The target is the CheY-P phosphatase CheC, a member of a family that helps switch off bacterial chemotaxis signals.

Target sequence: MPPVLSESQCRHLRMIFERGAAAASLALSRWLGEDVRLSISEVEQVDLAEAAGVLGPAEALVAACAMGLSGPLGGQILLVFEDRAGLALADLLLRQPPGTAKDWGELERSAAMETTNIVGCAYLNALAAHLPGGLAKPDGGDGPGEELVPSPPTFLHEFAGSLLEFALMDQALELDRVLLVHTAFATGRRELSLDWTLLFVPDHASLRALAGAIGELESH

The starting design is a 66-residue minibinder: SKFDKYKSLSSDEFYDMYKIFADKLKGSNDKYKFINFEELKKKSIDEQIDYLEEKRKEYKEKVKSQ

The site on CheC centres on a largely helical stretch, where hydrophobic L164, F166, L168, M169, A172 and L173 lie among acidic E165, D170 and D176. It also takes in the strand from H157 to F159, the loop from A160 to S162, and a helix and loop running from L48 to E59.

At the start, the binder's N-terminal loop reaches target E158, F166, M169 and D170, while helix 1 lies across the hydrophobic stretch. The following loop hydrogen bonds to target A49, G161, S162 and E165, and helix 3 meets the strand. All the structures and binding changes described here are computational predictions, not experimental observations.

## Variant 1: L25W

With L to W at position 25, predicted target binding is diminished. The leucine, in helix 1, rests against target L48. The tryptophan variant cannot be placed reliably, so crowding by the larger ring is only a guess. The starting design remains the running best.

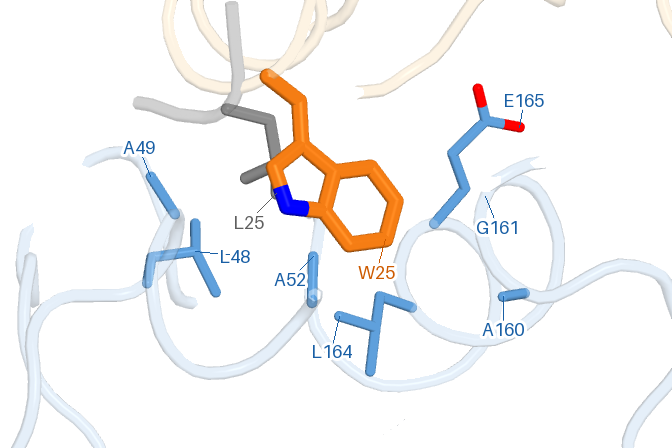
L to W at binder position 25, with the old side chain gray, the new one orange and target residues, including L48, A52 and L164, blue. The close-ups each come from a single predicted structure, whose polar contacts are dashed; the text follows the consensus of the predictions, so the two can differ.

## Variant 2: Y18W

For Y to W at position 18, binding is expected to deteriorate. Both rings lie against target E165 and M169 from helix 1, but only tyrosine hydrogen bonds to E165. Losing that bond may outweigh a new salt bridge between binder K5 and target D170. Tyrosine stays.

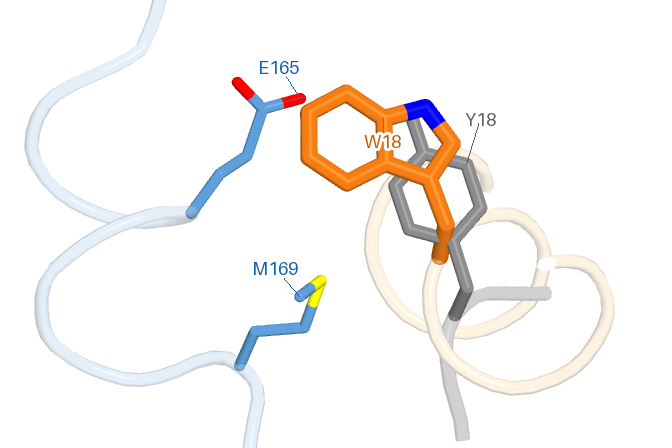
Y to W at binder position 18, beside target E165 and M169.

## Variant 3: F21W

Within the binder, F to W at position 21 increases the predicted affinity. This helix 1 residue touches target L164, E165, L168, M169 and A172 before and after. The larger indole presumably covers the same patch more fully, enough to offset the loss of binder Y18's hydrogen bond to target E165. This variant becomes the running best.

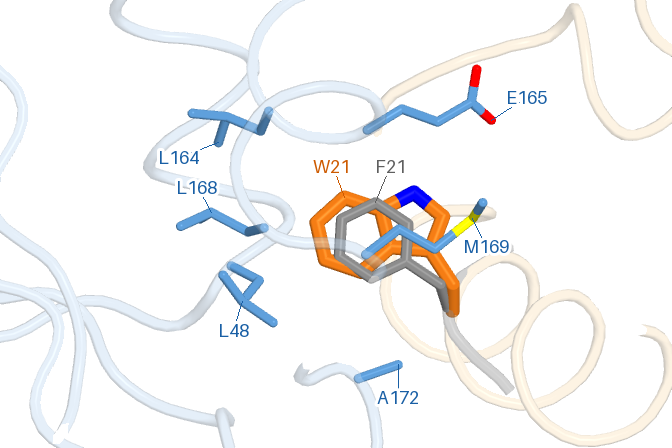
F to W at binder position 21, among target L48, L164, E165, L168, M169 and A172.

## Variant 4: Y6N

Computed binding after Y to N at position 6 is much weaker. From the N-terminal loop, tyrosine covers target M169 and D170 and hydrogen bonds to the D170 backbone. Asparagine only grazes the two, apparently too short to supply either the packing or the bond. Y6 is retained.

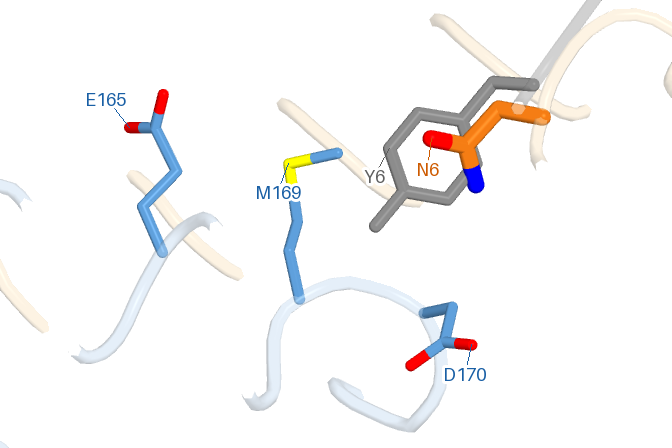
Y to N at binder position 6, near target E165, M169 and D170.

## Variant 5: K2N

Set against the running best, K to N at position 2 gives a weaker predicted binder. This loop residue keeps its contact with target F166, but its salt bridge to target E158 becomes a hydrogen bond, which suggests that the positive charge matters. Elsewhere, binder W21 replaces K24 against target L48. The substitution is dropped.

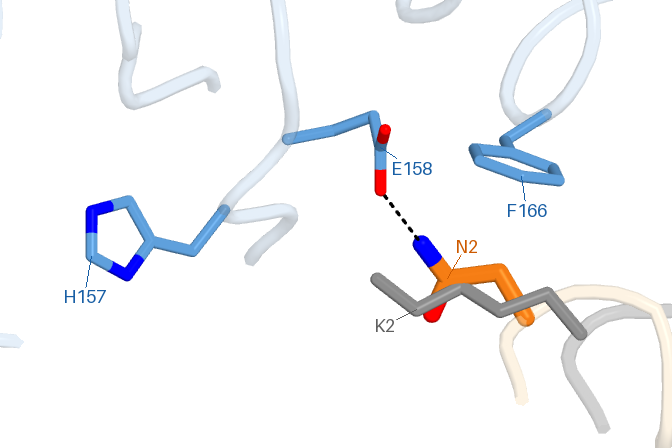
K to N at binder position 2, with target H157, E158 and F166.

## Variant 6: W21Y

Next to the running best, the variant with W to Y at position 21 is predicted to bind far worse. Tyrosine gains a hydrogen bond to the backbone of target E165 but loses touch with L168, and binder K31 loses a bond to the backbone of target G161. A smaller ring with a polar tip seems ill suited to this mostly hydrophobic patch. W21 stays.

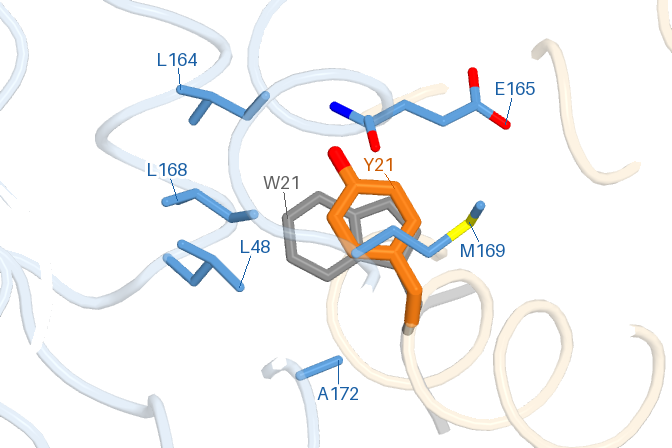
W to Y at binder position 21, with target residues including E165, L168 and M169.

## Variant 7: F3Y

With F to Y at position 3, modelled target binding is enhanced. The ring, in the N-terminal loop, still sits against target E165, F166 and M169, and the added hydroxyl hydrogen bonds to E165. That bond, made without giving up packing, is the likely gain, although binder K31 lets go of the target G161 backbone. Y3 joins W21 in the running best.

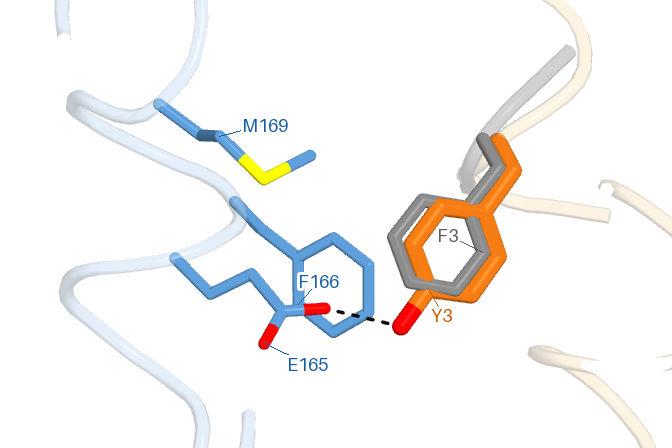
F to Y at binder position 3, beside target E165, F166 and M169.

## Variant 8: N29Q

For N to Q at position 29, predicted binding persists essentially unchanged. In the loop after helix 1, either amide hydrogen bonds to the backbone of target G161, though glutamine no longer packs against that residue. Binder K31 regains its bond to the same backbone, while binder Y6 loses its packing against target D170. These small changes may cancel, and the running best keeps asparagine.

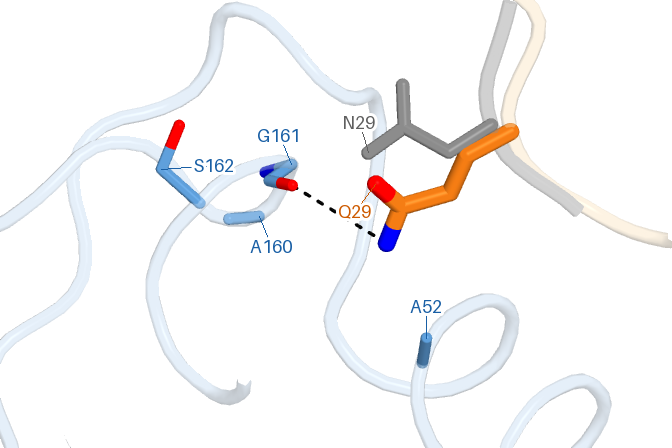
N to Q at binder position 29, near target A52, A160, G161 and S162.

## Variant 9: K24F

In binder helix 1, K to F at position 24 sharply decreases the computed affinity. Lysine leans on target L48, hydrogen bonds to the backbones of A172 and L175, and forms a salt bridge with D176. Phenylalanine keeps only the L48 contact, so the missing polar network probably explains the drop. Binder Y18 gains packing against target E165, but binder I20 loses target A172. Lysine is kept.

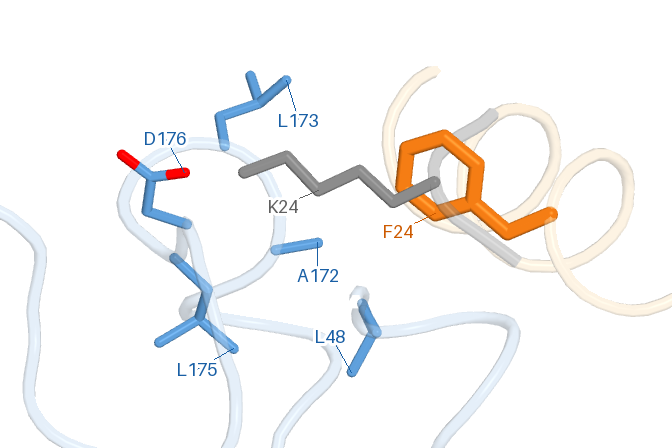
K to F at binder position 24, with target L48, A172, L173, L175 and D176.

## Variant 10: N29Y

Predicted binding after N to Y at position 29 is stronger. Asparagine engages only target G161, whereas tyrosine lies against A52, A58, A160 and G161, exchanging the old hydrogen bond for bonds to the backbones of A52 and G56. Binder Y59 also settles against target A58. These small target residues plausibly leave room for a ring and expose backbone to its hydroxyl. Y29 is carried forward with Y3 and W21.

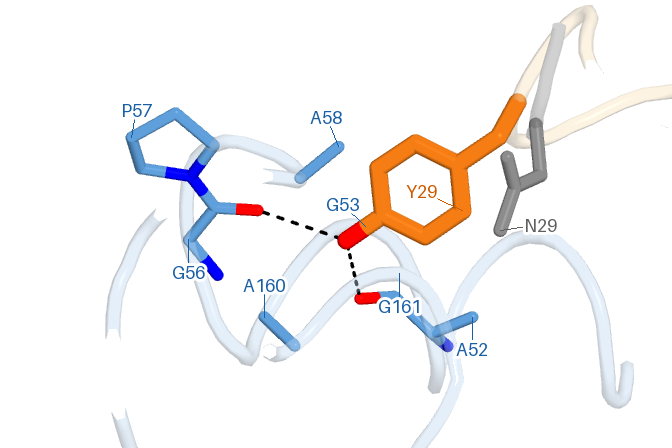
N to Y at binder position 29, with target residues including A52, G56, A58, A160 and G161.

## Variant 11: I20Y

Compared with the running best, I to Y at position 20 gives weaker modelled binding. Either side chain contacts target A172 and L173 from helix 1, but the neighbours change. Binder K24 loses its bonds to the backbones of target A172 and L175, and binder L25 leaves target L48 as W21 reaches it. The bulkier ring may be disturbing the lysine one helical turn away. Isoleucine stays.

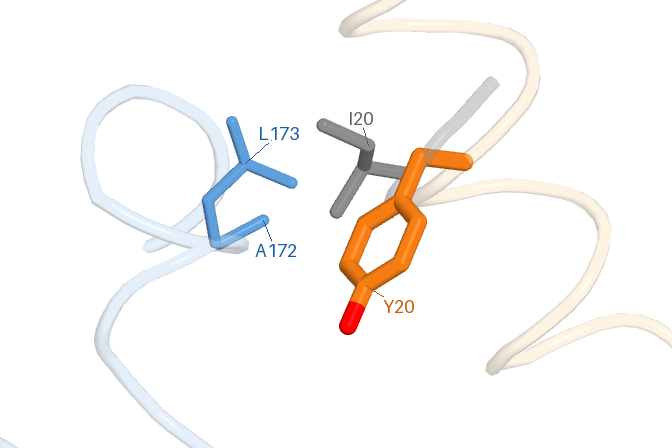
I to Y at binder position 20, beside target A172 and L173.

## Variant 12: K24N

Next to the running best, the variant with K to N at position 24 is expected to bind worse. Asparagine merely brushes target L48 and A49, and appears to lack the reach and charge for lysine's bonds to A172, L175 and D176. Other contacts shift, with binder Y29 bonding to the backbone of target A160 instead of G56, and binder Y6 to that of target D170. The running best is unchanged.

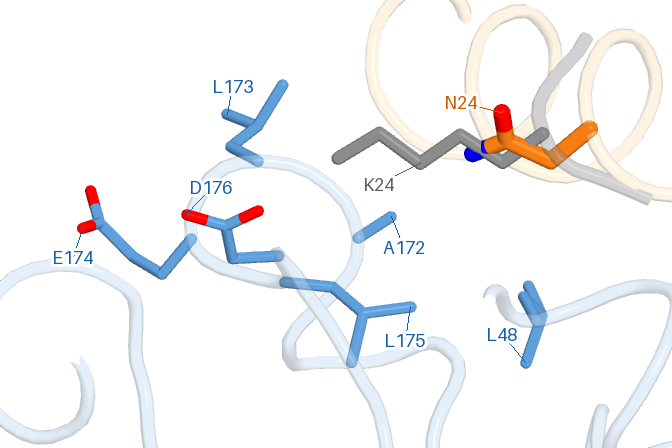
K to N at binder position 24, with target L48 and A172 through D176.

## Variant 13: F14D

With F to D at position 14, predicted target binding is greatly diminished. In the running best, this helix 1 phenylalanine only skims target M169, and the variant has no dependable pose, so the contacts do not explain the loss. Possibly the ring supports the binder's own fold in a way that a charged side chain cannot. F14 is retained.

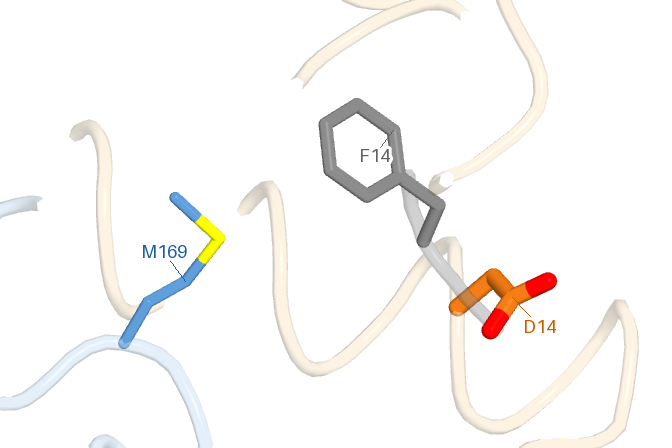
F to D at binder position 14, near target M169.

## Variant 14: Y3R

For Y to R at position 3, computed binding deteriorates. Tyrosine hydrogen bonds to target E165 and rests against E165 and F166, while arginine finds no lasting partner despite the acidic surroundings. Binder K5 picks up target D170, but binder K2 loses its salt bridge to target E158, and binder Y29 its contacts with target G56 and A160. The ring may help seat the N-terminal loop, and Y3 stays.

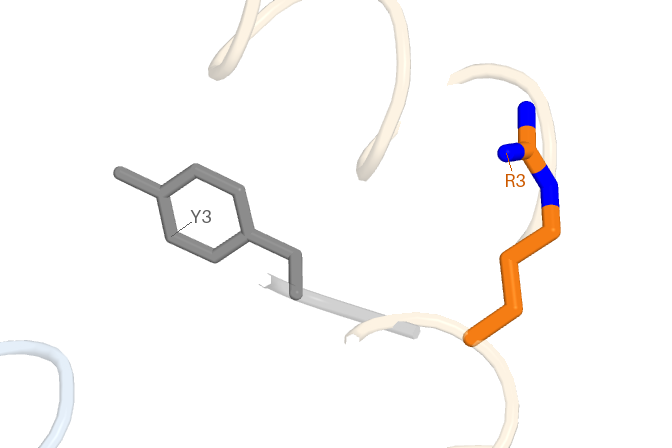
Y to R at binder position 3, with the old binder laid onto the new pose and no target residue close enough to draw.

## Variant 15: K24D

Within the binder, K to D at position 24 greatly decreases the predicted affinity. Aspartate hardly reaches target L48 and A49 and makes none of lysine's bonds. Binder Y6 and Y18 gain hydrogen bonds, while I20, S28 and Y29 lose contacts. Repulsion from target D176 could explain why this costs more than the similarly sized, neutral asparagine. Lysine remains.

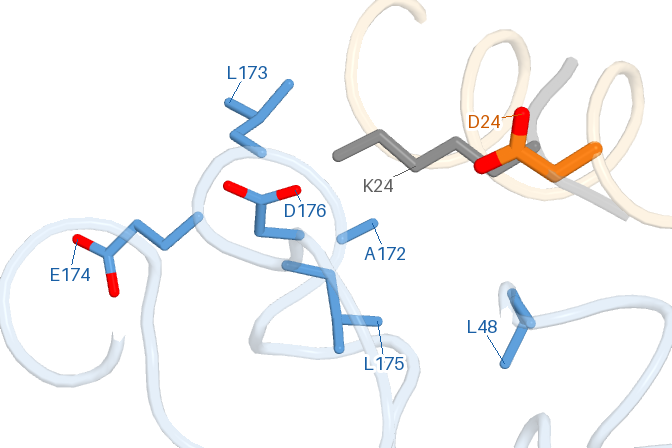
K to D at binder position 24, with target L48 and A172 through D176.

## Variant 16: W21F

Modelled binding after W to F at position 21 is weaker. Phenylalanine touches the same target residues as tryptophan, and binder Y18 recovers its bond to target E165. Binder Y29 trades its bond to target G56 and its packing against A160 for a bond to the A160 backbone. The indole's advantage thus holds with Y3 and Y29 present, presumably through its larger surface. W21 is kept.

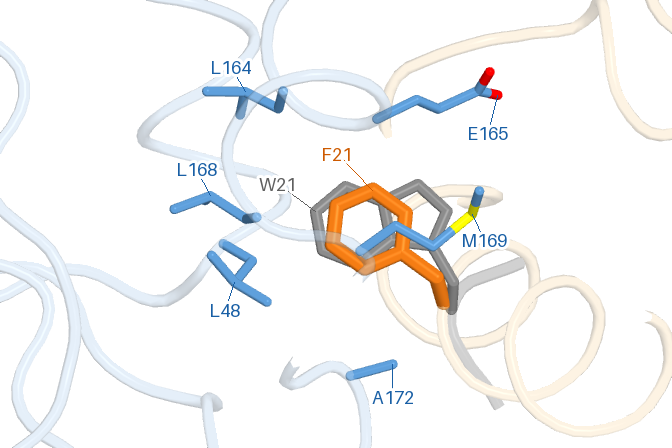
W to F at binder position 21, among target L48, L164, E165, L168, M169 and A172.

## The best design and what the target favours

The best design combines F to Y at position 3, F to W at position 21 and N to Y at position 29. It is predicted to bind far better than the start, and its interface is modelled with confidence.

Final sequence: SKYDKYKSLSSDEFYDMYKIWADKLKGSYDKYKFINFEELKKKSIDEQIDYLEEKRKEYKEKVKSQ

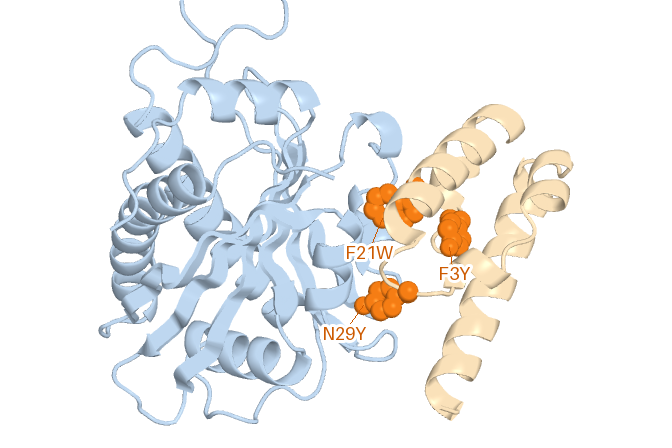
The whole final complex, with the target pale blue, the binder pale orange and the side chains that differ from the start as orange spheres.

The predictions favour a large aromatic side chain, tryptophan, at binder position 21, over target L164, L168, M169 and A172. Around it they favour tyrosines that can both pack and hydrogen bond: position 3 at target E165 and F166, position 6 at M169 and D170, and position 29 among the target's alanines and glycines. They also favour lysines at binder positions 2 and 24, paired with target E158 and D176 respectively, with K24 also reaching exposed backbone.

By the same predictions, it is best to avoid neutralising either lysine, reversing the charge at 24, or putting tyrosine at 21. Replacing the rings at 3, 6 and 14 with the polar or charged residues tried is also unfavourable, even where direct contact is slight. Extra bulk is no general remedy, since binder Y18, I20 and L25 each fare better than the larger residue tried in their place.